An aspartate set among hydrophobic side chains marked this site on the target, a DUF86 domain-containing protein from the Parcubacteria group. Against it lay a helical minibinder of 66 residues. All structures and binding effects described here were computed, not measured.

Target sequence: MERDEAYIRHILDAITAIEKYTKDIPKEQFLDKRNQMMQDAVIRELEVIGEAVKRLSDTVKEKSADVPWRDIGDMRNILIHEYFGVDLEIVWETLQSDIPHLRKILSRVER

Starting binder: METEEEAEERAERLLELAEKRMREKGASEEAVEELRRRKDEYMASNPENGPFFFGFFLLFLLRKKA

Co-folded model of the target and the binder:
């Protein structure tokens, strides 16, 4: 469906923006509290990804059924939210593993 | 790109970090055990690709309003 293509493009664009923001940035620099603008920009793009994932149709999700779409998009665990804020080290690890893996899967779906 | 074994090791490392952060912020041991139970359920439901998306699982599950 044409809306799914738009959501996939939004996800891929957000991944590209994250890669641009963190190009050649070592982990220690990403974690440095003085780099809040870059950190916030990355987190904002991750939020864009999460929202777009929730809006993808079942048709797209069935094409990539090995991605845990439901568990990624579930926002109902408020209890854990109150004890654990955004941790930049978890963000960093997500950028190194989850992001490239998602790009690979969605690039195949878009084609 | 990571192997499945490498992704599983990363996921366990991230879970331990999340547990540590919860305790630092005063979470009860019951809340910490709930996180591990949720991780076990997530991995059991997603045995092949779950480890590769565990960062998203934690961030989206644990996202806090600013």
């Amino acid at each position: 469906m044409e809306r799914d293509e738009a959501y996939i493009r939004h996800i891929l664009d957000a991944i590209t923006a994250i890669e641009k923001y963190t190009k050649d940035i070592p982990k220690e620099q990403f974690l440095d509290k003085r780099n809040q603008m870059m950190q916030d920009a990355v987190i904002r793009e991750l939020e864009v990804i999460g929202e777009a994932v929730k809006r993808l149709s079942d048709t797209v999700k069935e094409k990539s059924a090995d991605v845990p779409w439901r568990d990624i998009g579930d926002m109902r665990n408020i209890l854990i939210h109150e004890y654990f804020g955004v941790d930049l080290e978890i963000v960093w690890e997500t950028l190194q593993s989850d992001i490239p893996h998602l790009r690979k899967i969605l690039s195949r779906v878009e084609r | 790109m990571e192997t499945e074994e490498e992704a599983e090791e990363r996921a366990e490392r991230l879970l331990e970090l999340a547990e540590k952060r919860m305790r630092e912020k005063g979470a009860s041991e019951e809340a910490v055990e709930e996180l591990r139970r949720r991780k076990d359920e997530y991995m059991a439901s997603n045995p092949e690709n779950g480890p590769f998306f565990f960062g998203f699982f934690l961030l989206f599950l644990l996202r806090k309003k600013a």

The aspartate, target D98, formed hydrogen bonds with the backbone of F54, G55 and F56 in the binder's third helix. Binder F53 and F56 reached target I72 and L102, while the preceding loop ran past target P68 and D71. The binder's first helix stretched from target S97 to Y83. Each variant was built on the best design so far, called the working design, and compared with it.

If R21→Q/N49→D/F54→M were made, the prediction ran, binding would probably be compromised. In the first helix, Q21 lost the arginine's salt bridge to target D87. In the third, D49 traded a hydrogen bond to the backbone of target D66 for one to H101, and M54 lost the backbone bond to D98. Any of these could have been responsible, and none was kept.

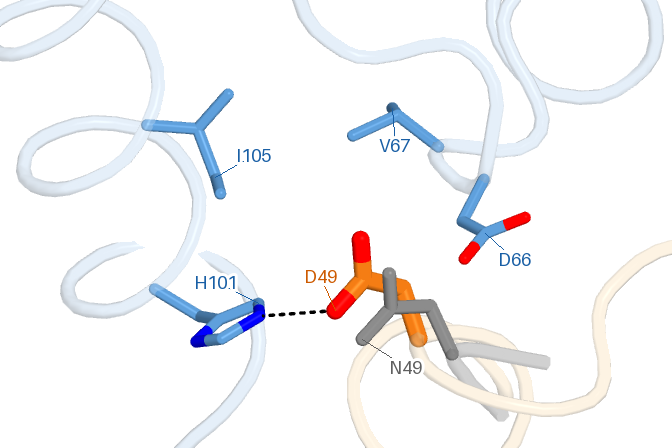
N49→D near target D66, V67, H101 and I105, with the old side chain in gray, the new one in orange and target residues in blue. Each close-up shows one of several predicted models, with close polar atoms joined by dashes; the text follows the consensus of the predictions, so the two can differ.

When K65→L was introduced, predicted binding was essentially unchanged. The lysine, in the binder's tail, had no lasting contact with the target. Leucine only grazed target F84, and binder A66 settled against the same ring. These peripheral contacts apparently added little, and the starting design stayed.

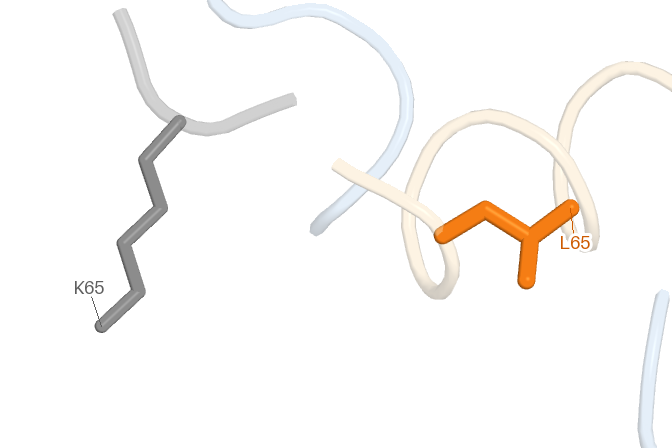
K65→L, with the old binder laid onto the new pose and no target residue close enough to be drawn.

Binding was modelled for N46→H/N49→E/R63→Q, which helped. Loop residue H46 stayed against target P68 but hydrogen-bonded to the backbone of D66, where asparagine had bonded to D71. Binder E49 gained a hydrogen bond to target H101 and a salt bridge to R108, a natural partner for a long acidic side chain. Binder Q63 bonded to the backbone of target D74 and R76, whereas arginine had rested on E47. The gain could not be divided among the three, and all entered the working design.

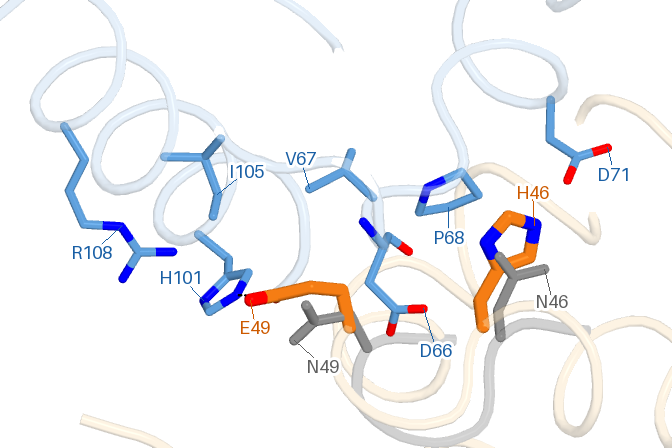
N49→E and N46→H with target D66, P68, D71, H101 and R108.

Per the model, F53→L probably boosted affinity. This third-helix position kept its contacts with target V67, P68 and H101, withdrew from I72, L102 and I105, and touched D98. Elsewhere, binder R10 moved its salt bridge from target E93 to D98. A smaller hydrophobic side chain may have let the helix seat more comfortably. The mutation was carried forward.

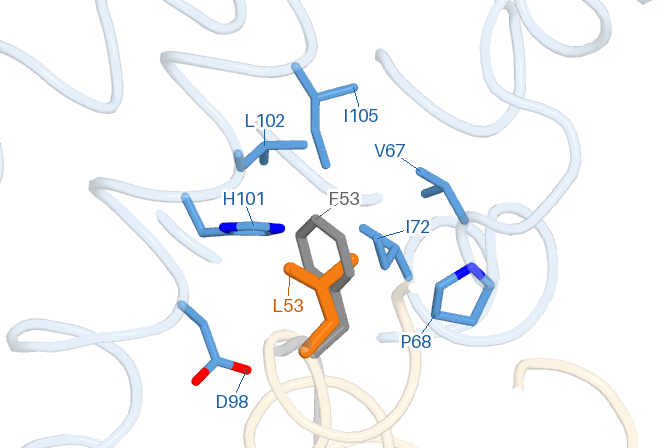
F53→L among target V67, P68, I72, D98, H101, L102 and I105.

With R21→F/K25→E/F56→R, predicted binding was severely compromised. The model could no longer place the binder reliably. Binder F56 had been enclosed by target I72, M75, T94, I99 and L102, so burying a charge there was a likely cause. However, the first-helix mutations also removed R21's salt bridge, by then with target E89, and reversed the charge at position 25. The set was discarded.

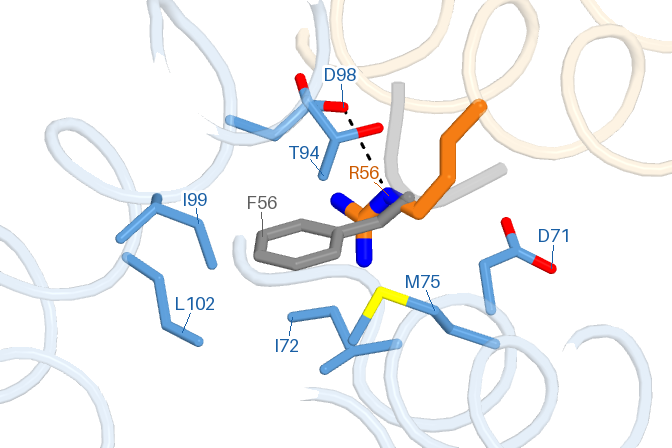
F56→R with target I72, M75, T94, D98, I99 and L102.

Introducing K25→D left computed binding about where it was. The lysine had only brushed target E82 and Y83, and the aspartate brushed F84. Binder R21 lost its salt bridge to target E89 at no evident cost, suggesting that this end of the first helix was tolerant. The working design kept K25.

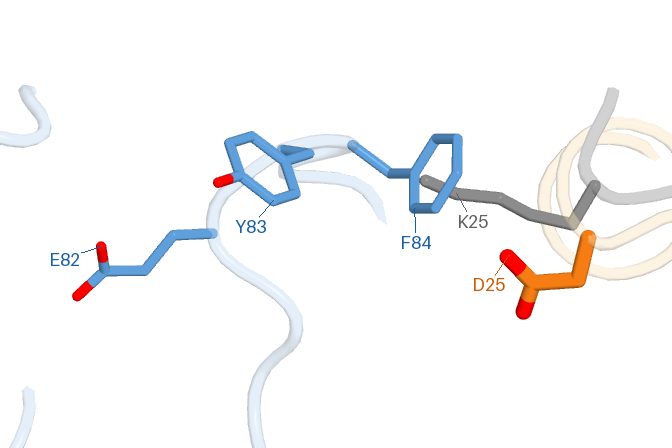
K25→D beside target E82, Y83 and F84.

Binding was evaluated for the reversion H46→N, which was predicted to hurt it badly. Asparagine still touched target P68, but bonded to D71 again in place of the D66 backbone. Binder L53 also lost target V67, and binder L59 lost M75. This isolated H46 as a contributor, perhaps because its ring positioned the binder's loop against the target's. Histidine stayed.

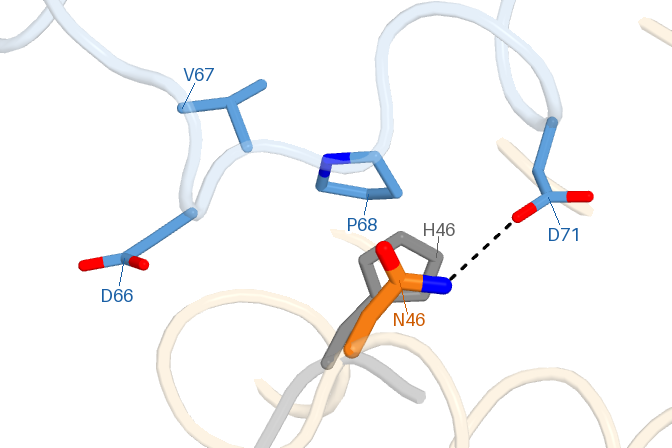
H46→N with target D66, V67, P68 and D71.

According to the model, Y42→N/F52→Y/A66→S probably lowered affinity sharply. In the second helix, N42 gave up the tyrosine's packing against target P68 for a hydrogen bond to D71. Binder Y52 lay on target H101 as phenylalanine had, and the binder's terminal residue remained free. Aromatic rings pack well on proline, making the loss of Y42 the plausible, though unisolated, cause. None was adopted.

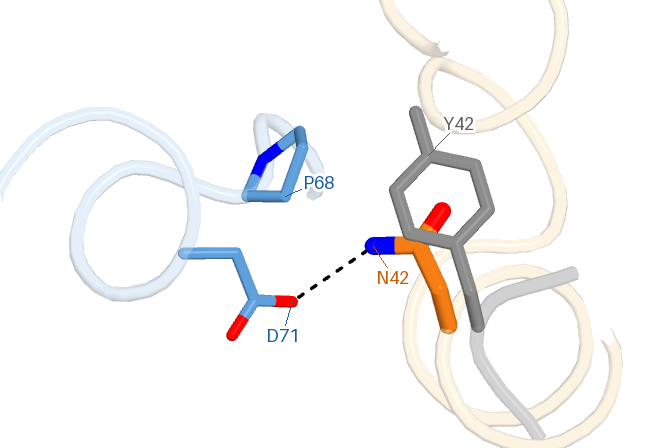
Y42→N beside target P68 and D71.

If L53→Y were made, predicted binding would suffer greatly. Tyrosine reached beyond leucine to target I72 and L102 and hydrogen-bonded to the backbone of H101. Meanwhile binder E49 lost its salt bridge to target R108, and binder E48 left D66. The bulky ring seemed to win its contacts at its neighbours' expense, so leucine remained.

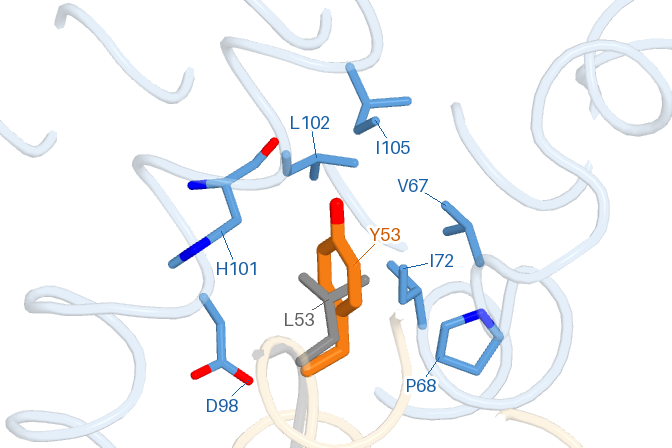
L53→Y among target V67, P68, I72, H101 and L102.

When H46→Y/L53→M/F60→M went into the working design, modelled binding hardly moved. Y46 lacked the histidine's hydrogen bond but lay along target D66, V67 and P68. M53 extended to target I72 and L102, and M60, further along the third helix, added target M75 to the phenylalanine's contacts with D71 and D74. Another ring at 46 and a flexible hydrophobe at 53 may have been acceptable substitutes, or gains and losses may have cancelled. The set was not kept.

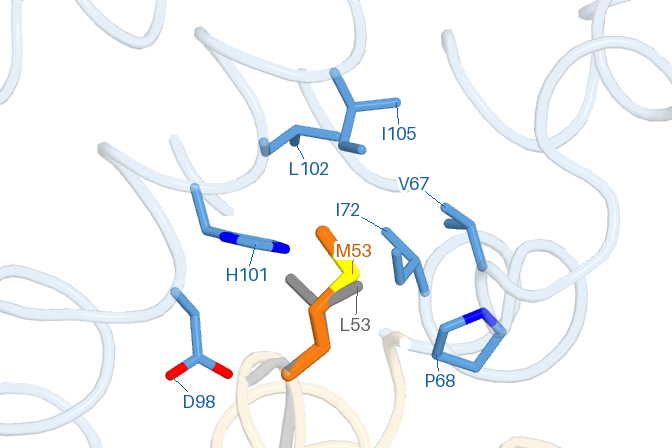
L53→M among target V67, P68, I72, H101 and L102.

Binding was computed for F54→L, which hurt it. The backbone hydrogen bond to target D98 gave way to a marginal contact, as it had with methionine. Since that bond did not involve the side chain, phenylalanine may have acted indirectly by holding the helix in position. F54 was retained.

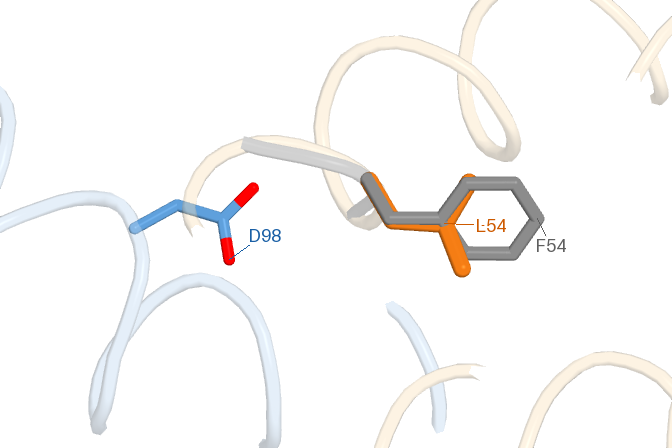
F54→L beside target D98.

Per the model, F54→Y/L58→G/F60→R probably reduced affinity. Y54 lost the backbone bond to target D98, and G58 surrendered most of leucine's contact with I90; glycine also tends to destabilize helices. R60 formed salt bridges with target D71 and D74, where phenylalanine had simply packed, but came close to the positive charge of R70. The individual effects could not be separated, and the working design stood.

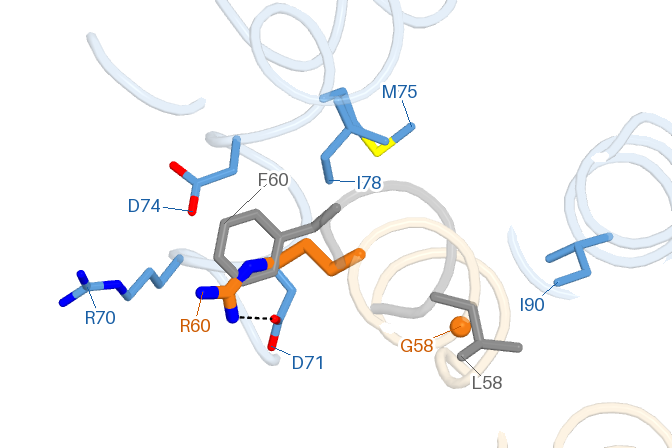
F60→R and L58→G with target R70, D71, D74, I78 and I90.

Were L53→R made, binding would be expected to fall steeply. No reliable complex emerged, so there were no new contacts to read. Leucine had nestled against target V67, P68 and H101, in a largely nonpolar recess that presumably could not accommodate a long, charged side chain. The mutation was dropped.

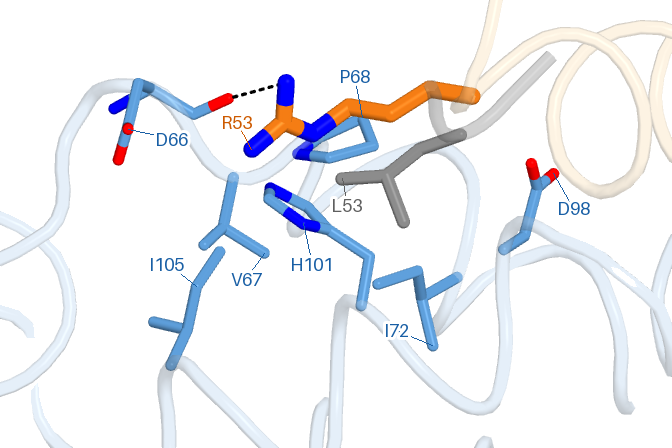
L53→R with target D66, V67, P68, D98 and H101.

When F54→N was introduced, predicted binding was greatly weakened, and the binder's placement became uncertain. A small polar residue with little preference for helices may have unsettled the backbone that had bonded to target D98. Phenylalanine again stayed.

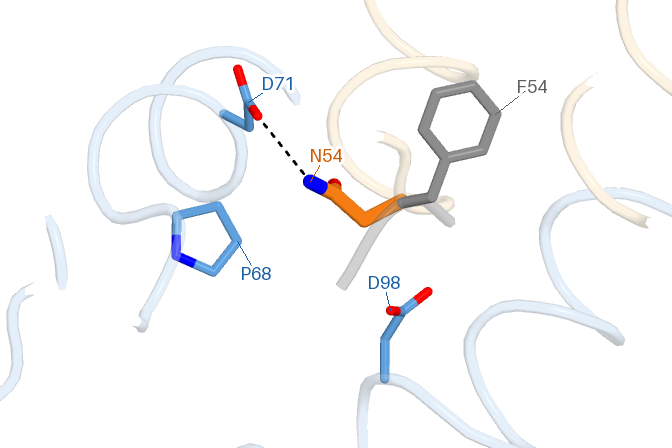
F54→N with target P68, D71 and D98.

Binding was evaluated for F60→Y, which was predicted to help. Tyrosine rested against target D71 and D74 just as phenylalanine had, so the contacts did not explain the gain. A hydroxyl may simply have suited that acidic surface better than a bare ring. Y60 joined the working design.

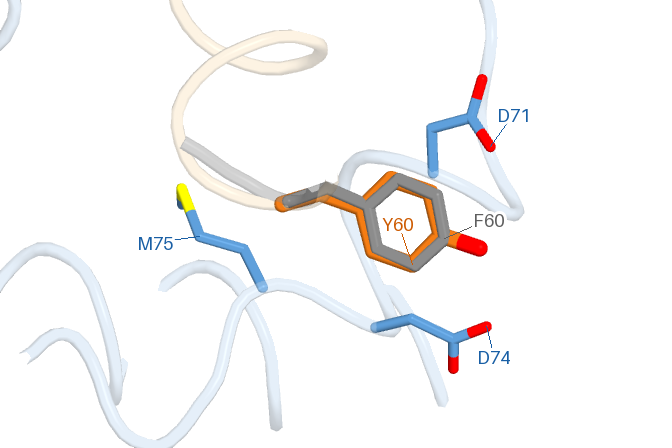
F60→Y beside target D71, D74 and M75.

In the model, Y42→W probably lowered affinity. Tryptophan kept the contact with target P68 and added a hydrogen bond to D71, but binder H46 lost its bond to the D66 backbone and binder F57 came off D71. The larger ring may have displaced its neighbours, and it was not kept.

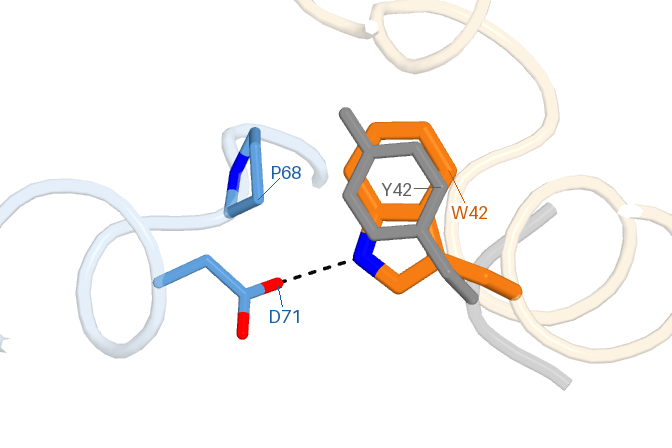
Y42→W beside target P68 and D71.

If E2→L/F52→H/K64→L were made, modelled binding would probably be compromised. Near the binder's N terminus, L2 skimmed target S97 as glutamate had. In the third helix, H52 kept the contact with target H101, and position 64 stayed clear of the target. Binder R10 exchanged its hydrogen bond to target S97 for bonds to E93. These modest shifts gave no clear explanation, and the set was rejected.

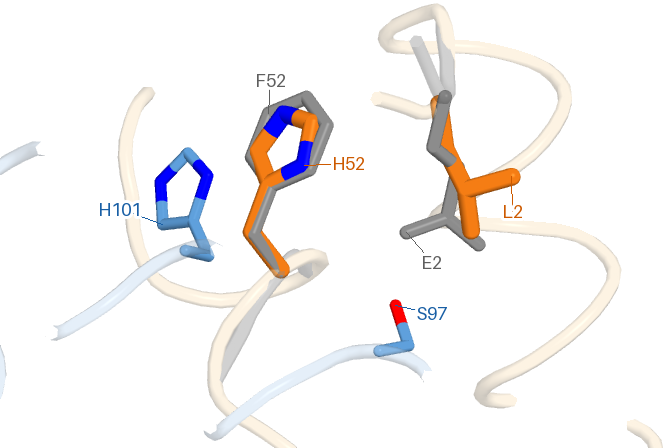
F52→H and E2→L with target S97 and H101.

The best design overall carried N46→H/N49→E/F53→L/F60→Y/R63→Q. It was predicted to bind far better than the start, with a confidently modelled interface.

Final binder: METEEEAEERAERLLELAEKRMREKGASEEAVEELRRRKDEYMASHPEEGPFLFGFFLLYLLQKKA

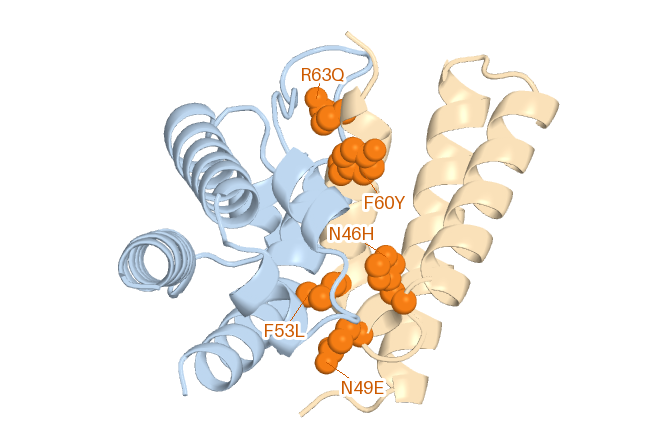
The whole final complex, with the target in pale blue, the binder in pale orange and side chains that differ from the start as orange spheres.

The predictions favored a binder that presented the backbone of positions 54 to 56 to target D98, with phenylalanine at 54 and with F56 in the hydrophobic pocket around target I72, M75 and L102. Beside these they favored a moderately sized aliphatic residue at 53, with leucine the best supported, and tyrosine at 60 against target D71 and D74. Binder L58 and L59 covered target I90, V91 and T94. Along the target's D66 to P68 loop, the preferred residues were tyrosine at 42 and histidine at 46. Glutamate at 49, facing target H101 and R108, and glutamine at 63 belonged to the best design but were never tested alone.

The predictions argued against aromatic rings or arginine at 53, any tested replacement of F54, and tryptophan at 42. Less directly, they disfavored a charge at 56, glycine at 58 and the loss of the ring at 42. Extra polar contacts were a poor guide, since every variant that gained a hydrogen bond or salt bridge to target D71 was predicted to bind less well.